Biochemist: The target is a DUF2383 domain-containing protein from Pseudomonadaceae: MPTLDKTLTQLNHLLMSCHDARLSYRRLAGRASTSEQQRLFNEREQQCSALIDCLHTQILTYGGRPAQHLSLLGALRHGWRSFTVLLLPELGRTRIRTALHNEQRIRHGVEQVFAEQLSPRFRQQLLEHRSLSVDFESRVRAKLET

The starting minibinder is: GDEERKEALVELADDIFDSMIDETEEKIERADESGGSSDETRELIARLIEAVFSLAADLVALLRQ

Here is the predicted structure of the unmutated complex.
Amino acid sequence: MPTLDKTLTQLNHLLMSCHDARLSYRRLAGRASTSEQQRLFNEREQQCSALIDCLHTQILTYGGRPAQHLSLLGALRHGWRSFTVLLLPELGRTRIRTALHNEQRIRHGVEQVFAEQLSPRFRQQLLEHRSLSVDFESRVRAKLET
Amino acid sequence: GDEERKEALVELADDIFDSMIDETEEKIERADESGGSSDETRELIARLIEAVFSLAADLVALLRQ
């Protein structure tokens, strides 16, 4: 039955999205104009790291091999953001759009994994991380929209 | 103002970029599920890169007007 292979594929897709997001939030924190913005992005970076660890454990439990690199498309996303910052620095809306897009990709990946047969403990961990994503999105809109 | 115009142009280019890369990601995901080859994935990425360079050139030209 191919269900386990599909589960590992979905776990690795989510893992890659988390790696991309973690780098994105690290860069956003490094370019933050206020301490409050810096803390916001650093907190989300740490939450992404926790989800990455959770996914690593689950993939290894299933006998799979965790992806450890940015996706090629992830690298292109980061290059595009660097390019547009050079053209028009300090776009607050660009930071918001980047964060919202990162979270959309993570939650899409979470929903794809939810369609699989998961242990109750891991399912609960994913639910907690989905809630963190929703909370973070709300905080981004409240703190970065002008 | 001119600054508001430039912001709108960058935001539009960001939207187009995100749409192109998300669509490419979805196509690659479907190819993987169908047992697609790495050559197919490389071609999809190559076409995306060409489109991104074109978009970048257009954006620079528009910002200079």

Structural biologist: All structures and binding effects here are predicted from modelled interfaces, not measured.

Biochemist: The first variant is Glu3→Arg + Glu29→Ser + Asp32→Glu. Binder Glu3 grazes target Leu88, Glu29 rests against target His13, and Asp32 has no regular partner. Is the effect on affinity positive, negative, or null?

Structural biologist: Positive, in the prediction, so all three carry forward. Arg3 settles against target Leu88, which may help, while Ser29 and Glu32 only brush target His13 and Thr9, respectively.

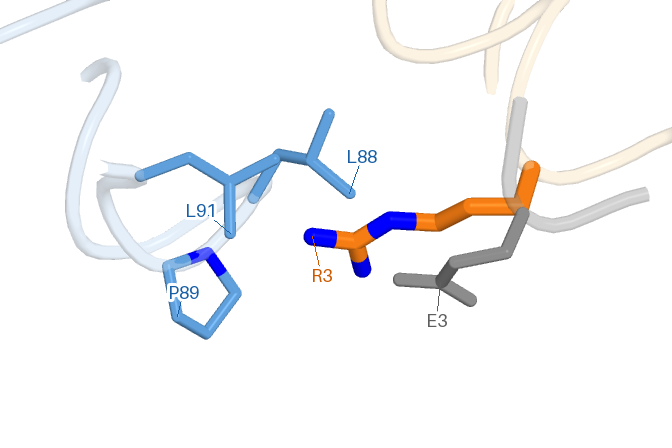
Glu3→Arg near target Leu88, Pro89 and Leu91, with the old side chain gray, the new orange and target residues blue. Only one of the repeated predictions is pictured each time, with dashes for its possible hydrogen bonds; some don't hold up in repeat predictions, and the text doesn't count them.

Biochemist: Asp18 pairs with target Arg81 and touches His101; Glu26 skims target His108. Should I expect Asp18→Gln + Glu26→Ser to boost binding?

Structural biologist: No, expect no change from the best design so far, which stays. Gln18 grazes target Arg77, His101 and Arg105, and Ser26 is unengaged. The Arg81 salt bridge seems dispensable.

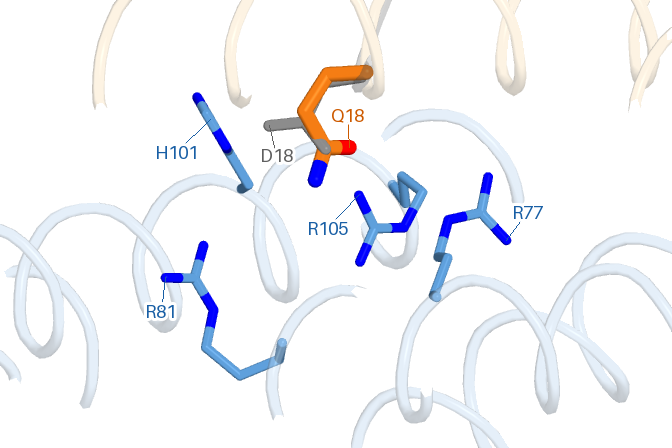
Asp18→Gln near target Arg77, Arg81, His101 and Arg105.

Biochemist: Evaluate Glu11→Asp + Asp14→Ala + Glu25→Tyr. Glu11 pairs with target Arg93, Asp14 hydrogen-bonds to target Trp80, and Glu25 bridges target Arg77 and Arg105.

Structural biologist: Predicted affinity decreases. Asp11 switches to target Arg97, Ala14 cannot make the hydrogen bond, and Tyr25 lies against target Asn12, His13, Ala67 and Leu73. That packing probably cannot replace the lost polar bonds.

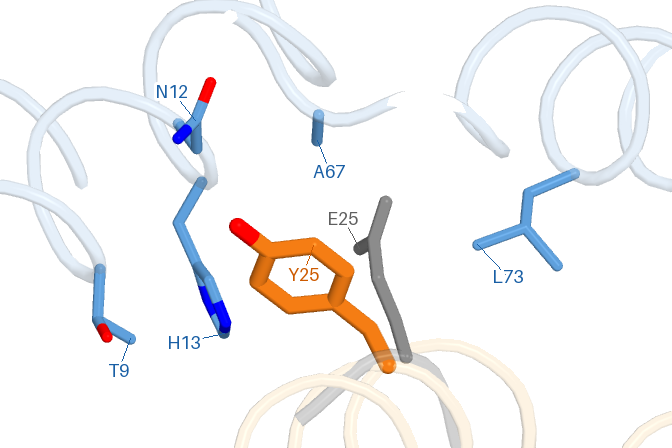
Glu25→Tyr near target Asn12, His13 and Leu73, with the old binder overlaid on the new pose.

Biochemist: Val10 touches target Leu88; Asp22 bonds with target Arg77, Arg105 and His101. Is binding preserved, improved, or reduced following Val10→Leu + Asp22→Tyr?

Structural biologist: Reduced, in the model. Leu10 adds target Thr84 and Tyr22 hydrogen-bonds to target His108, but removing an acid between two arginines likely costs more.

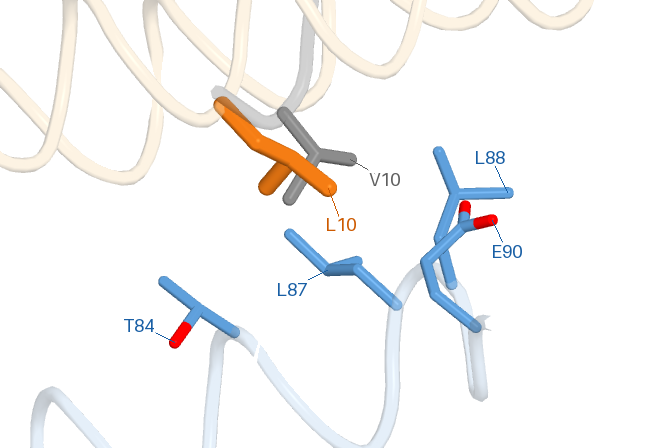
Val10→Leu near target Thr84, Leu87 and Leu88.

Biochemist: Phe17 nestles against target Leu76, Arg77 and Trp80, beside Asp18's salt bridge. Is Phe17→Leu + Asp18→Gly positive, negative, or null?

Structural biologist: Negative, as computed. Leu17 keeps only target Trp80, and Gly18 hardly reaches target Arg77. The smaller side chain probably underfills the site, and glycine may loosen the helix.

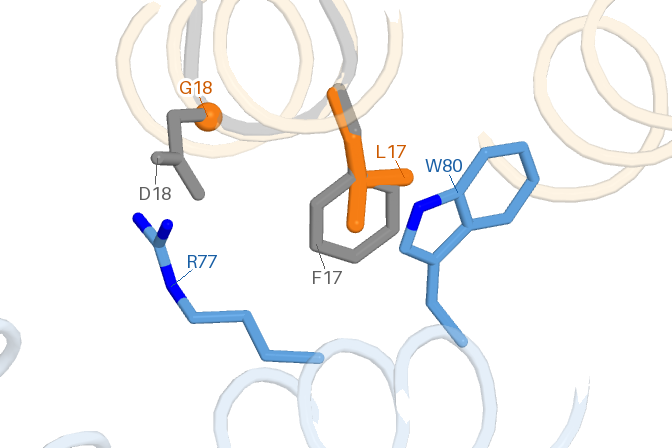
Phe17→Leu + Asp18→Gly near target Arg77 and Trp80, with the old binder overlaid on the new pose.

Biochemist: Should I expect a boost from Arg3→Leu + Asp22→Trp + Leu59→Trp? Arg3 meets target Leu88, Asp22 holds two target arginines, and Leu59, on the second helix, touches target Trp80 and Leu87.

Structural biologist: No, expect a decline. The binder shifts, placing Leu3 by target Leu91, Trp22 by target His13 and Met16, and Trp59 around target Phe83 and Leu87. Binder positions 11, 15 and 22 lose salt bridges, perhaps displaced by the added bulk.

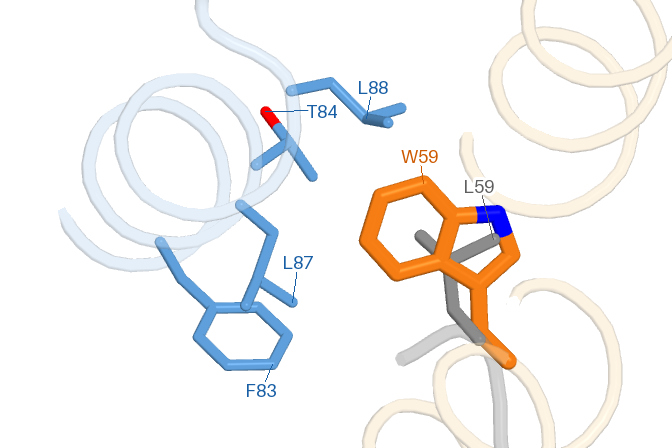
Leu59→Trp near target Phe83, Thr84, Leu87 and Leu88, with the old binder overlaid on the new pose.

Biochemist: Evaluate Asp18→Phe + Ile21→Val + Arg42→Glu. Asp18 pairs with target Arg81, Ile21 covers target Leu73, Leu76 and Arg77, and Arg42 is unengaged.

Structural biologist: No discernible effect is predicted, so none is kept. Phe18 spreads over target Arg77, Trp80, Arg81 and His101, possibly offsetting Val21's loss of target Leu76. Glu42 also finds no partner.

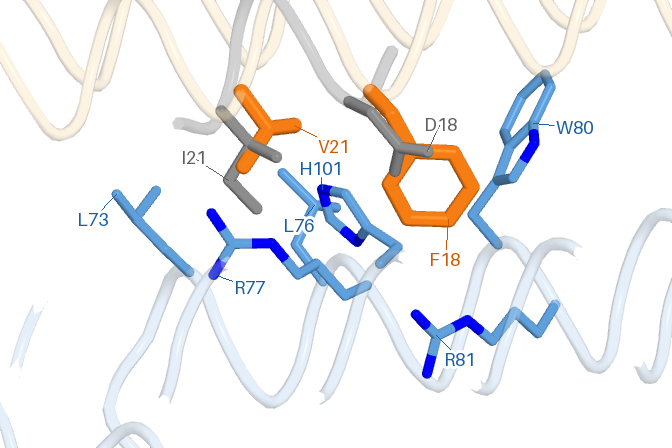
Asp18→Phe + Ile21→Val near target Leu73, Arg77, Trp80 and Arg81.

Biochemist: Glu11 pairs with target Arg93, Glu33 hydrogen-bonds to target Gln10, and Leu48 touches target Leu76. Is binding preserved, improved, or reduced following Glu11→Arg + Glu33→Arg + Leu48→Arg?

Structural biologist: Preserved, by prediction, and the best design so far stands. Arg11 approaches the like-charged target Arg97 and Arg48 disengages. Arg33's contact with target Lys6 and Thr9 may compensate, though the tolerance is hard to explain.

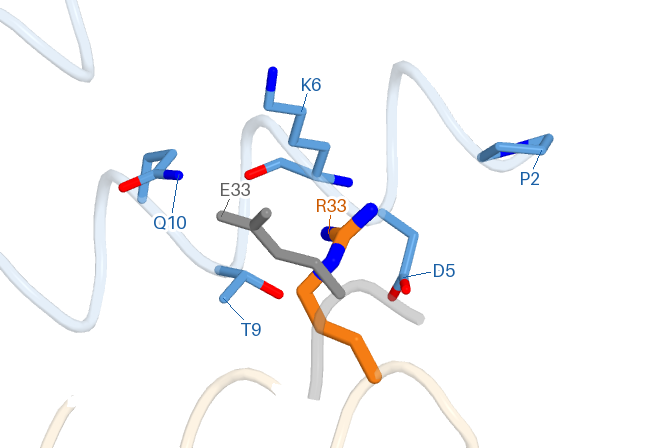
Glu33→Arg near target Lys6, Thr9 and Gln10.

Biochemist: Is Ile21→Thr + Glu26→Arg + Ser29→Arg positive, negative, or null? Ile21 covers target Leu73, Leu76 and Arg77; Glu26 and Ser29 skim target His108 and His13, respectively.

Structural biologist: Positive, as modelled, and all three are kept. Thr21's contacts lighten and Arg26 is unengaged. Arg29 lies against target His13, a plausible gain despite the positive target Arg105 nearby, but its share isn't isolated.

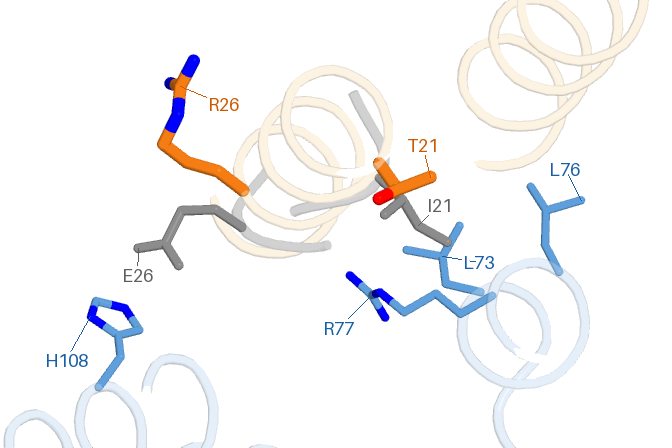
Ile21→Thr + Glu26→Arg near target Leu73, Leu76, Arg77 and His108.

Biochemist: Should I expect Glu11→Tyr + Arg29→Ser + Glu33→Arg to boost binding? Glu11 engages target Arg93 and Arg97, Arg29 target His13, and Glu33 target Gln10.

Structural biologist: No, expect a steep decline. Arg33 bonds with target Asp5 and Thr9, but Tyr11 keeps only target Arg97, and both Ser29 and Glu32 lose target His13. Since positions 11 and 33 tolerated change earlier, I suspect the loss around His13.

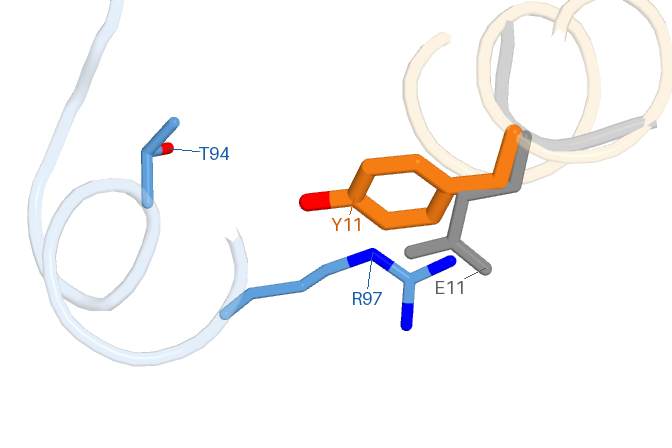
Glu11→Tyr near target Thr94 and Arg97, with the old binder overlaid on the new pose.

Biochemist: Evaluate Asp14→Asn + Glu33→Leu. These acids hydrogen-bond to target Trp80 and Gln10, respectively.

Structural biologist: Predicted affinity increases, and both carry forward. Asn14 keeps its hydrogen bond without the charge, while Leu33 rests against target Lys6 and Thr9, perhaps covering their nonpolar portions. Either could be responsible.

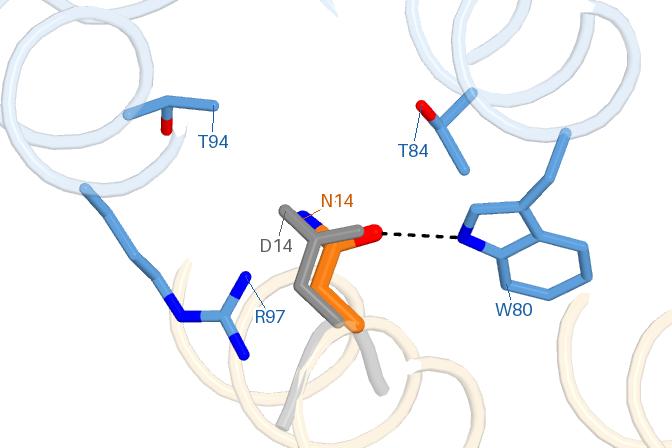
Asp14→Asn near target Trp80, Thr84 and Arg97.

Biochemist: Binder Lys6 touches target Leu88, Arg29 now engages target Gln10 and His13, and Ile45 meets target Leu72. Is binding preserved, improved, or reduced following Lys6→Trp + Arg29→Thr + Ile45→Tyr?

Structural biologist: Reduced, the model suggests. Trp6 keeps target Leu88 and Tyr45 adds target Leu73. The shorter Thr29 retains target His13 but loses the Gln10 hydrogen bond, a possible cause.

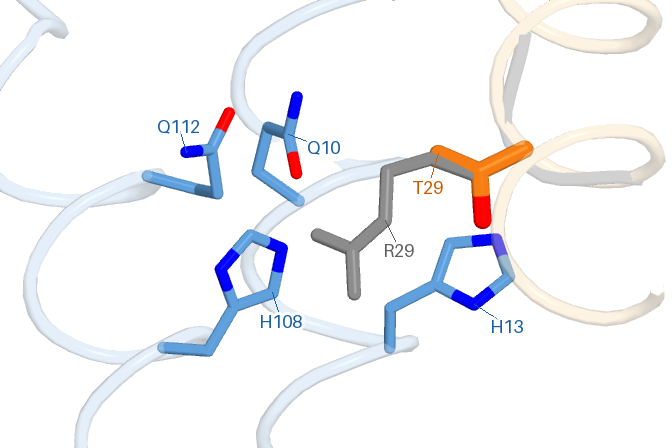
Arg29→Thr near target Gln10 and His13.

Biochemist: Is Lys6→Trp + Phe17→Tyr + Leu33→Val positive, negative, or null? Binder Lys6 meets target Leu88; Phe17, target Leu76, Arg77 and Trp80; and Leu33, target Lys6 and Thr9.

Structural biologist: Strongly negative, by prediction. Those contacts persist, and Tyr17 adds hydrogen bonds to the target backbone at Leu76 and Arg77, so contacts don't explain it. Burying a hydroxyl might be costly.

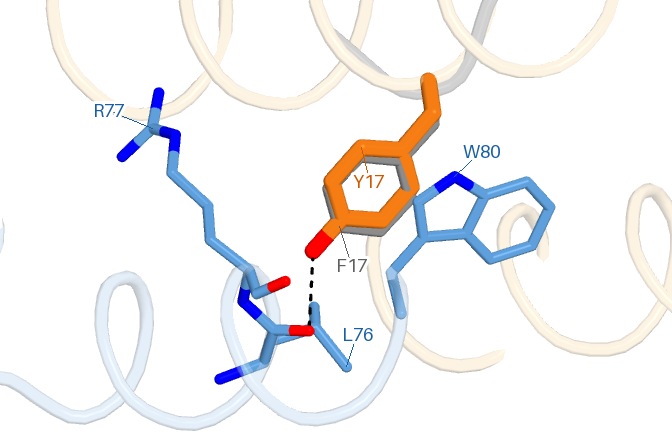
Phe17→Tyr near target Leu76, Arg77 and Trp80.

Biochemist: Arg3 now grazes target Leu88 and Pro89, while Asp15 and Asp18 both pair with target Arg97. Should I expect a boost from Arg3→Trp + Asp15→Gln + Asp18→His?

Structural biologist: No, expect a large decline. Trp3 contacts target Leu88 and Leu91, Gln15 disengages, and His18 keeps only target His101. Removing both acids probably hurts, and binder Glu11 leaves target Arg93 for Arg97.

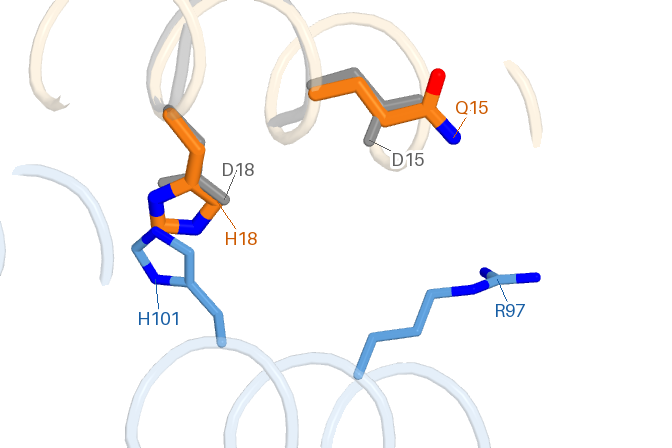
Asp15→Gln + Asp18→His near target Arg97 and His101.

Biochemist: Evaluate Arg3→Trp + Phe17→Ile + Thr21→Phe. Arg3 skims target Leu88, Phe17 spans target Leu76, Arg77 and Trp80, and Thr21 touches target Leu73.

Structural biologist: Computed affinity decreases sharply. Trp3 only grazes target Leu88, and Ile17 retains just target Trp80. Phe21 reaches target Leu76 and Arg77, but binder Leu48 and Val52 lose Leu76. Relocating the ring apparently disrupts the hydrophobic fit.

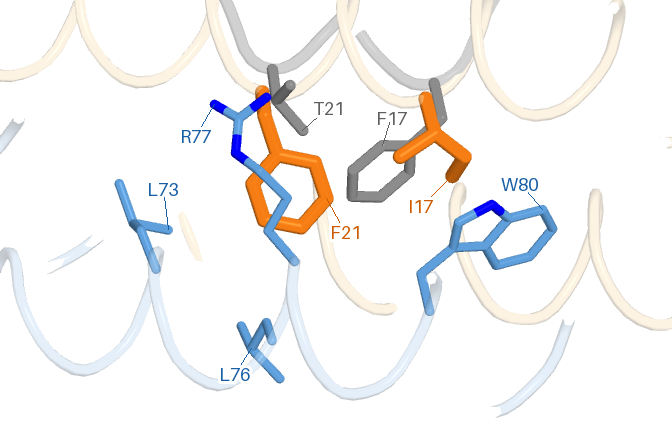
Phe17→Ile + Thr21→Phe near target Leu73, Leu76, Arg77 and Trp80.

Biochemist: Glu7 touches target Leu91 and pairs with Arg93; Leu33 meets target Lys6 and Thr9. Is binding preserved, improved, or reduced following Glu7→Trp + Leu33→Phe?

Structural biologist: Reduced, as predicted. Trp7 adds target Leu88 and Phe33 adds target Gln10, but that may not repay the lost salt bridge.

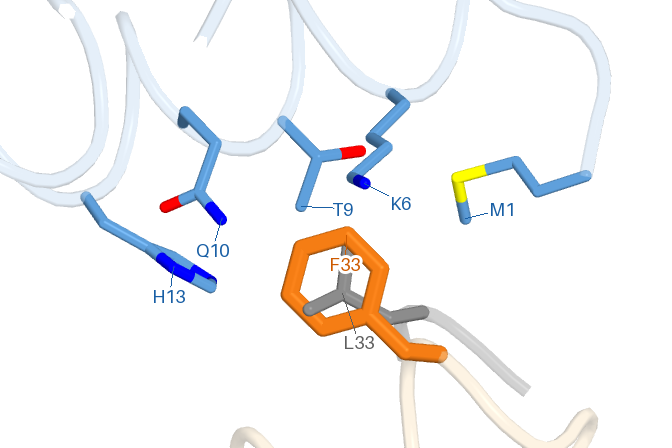
Leu33→Phe near target Lys6, Thr9 and Gln10.

Biochemist: Ala13 touches target Trp80, and Glu25 bridges target Arg77 and Arg105. Is Ala13→Gln + Glu25→Asp positive, negative, or null?

Structural biologist: Negative, in the model. Gln13 keeps target Trp80, but Asp25 loses target Arg105, probably being too short to span both arginines. Binder Glu7 also loses its salt bridge.

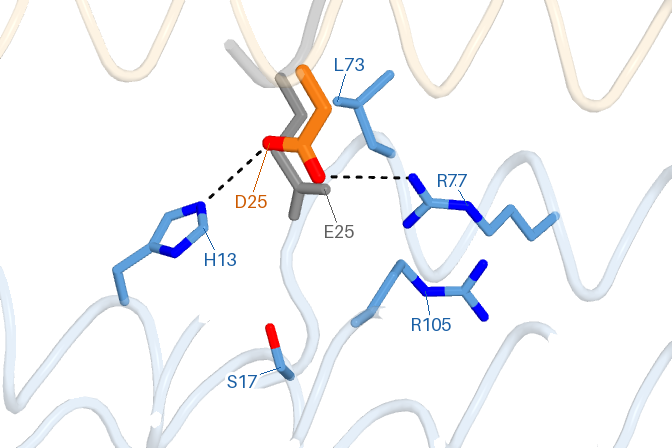
Glu25→Asp near target Leu73, Arg77 and Arg105.

Biochemist: Which design is best overall?

Structural biologist: The one carrying Glu3→Arg + Asp14→Asn + Ile21→Thr + Glu26→Arg + Glu29→Arg + Asp32→Glu + Glu33→Leu. Its interface is confidently modelled, and it is predicted to bind far better than the start: GDRERKEALVELANDIFDSMTDETERKIRRAELSGGSSDETRELIARLIEAVFSLAADLVALLRQ

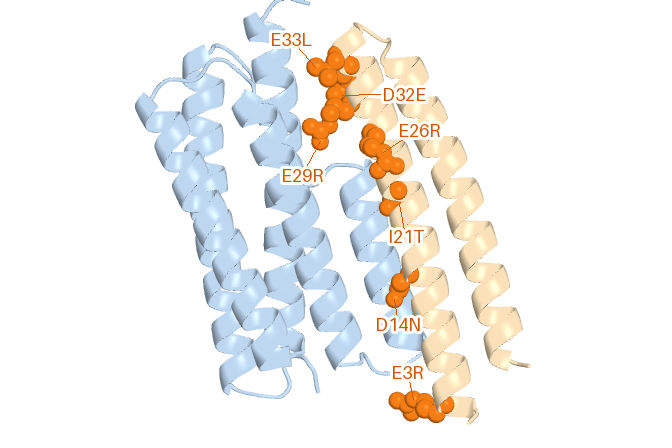
The final complex, with the target pale blue, the binder pale orange and changed side chains as orange spheres.

Biochemist: What does this target want from a binder?

Structural biologist: The predictions favor a hydrophobic centre, with Phe17 against target Leu76, Arg77 and Trp80, and the second helix's aliphatic residues along target Leu72 to Leu87. Alongside, Asn14 supplies a hydrogen bond to target Trp80.

They also favor acids facing the arginines: Glu7 and Glu11 for target Arg93, Asp15 and Asp18 for target Arg97, Asp22 for target Arg77, and the longer Glu25 for target Arg77 and Arg105. Positions 11 and 18 sometimes tolerate replacement. Farther along, they favor long polar Arg29 and Glu32 around target His13, and Leu33 against target Lys6 and Thr9.

They disfavor replacing Phe17 or Arg29, putting aromatics at 22 or 25, shortening Glu25, and removing both acids facing target Arg97. Because every variant combines mutations, each preference remains an inference.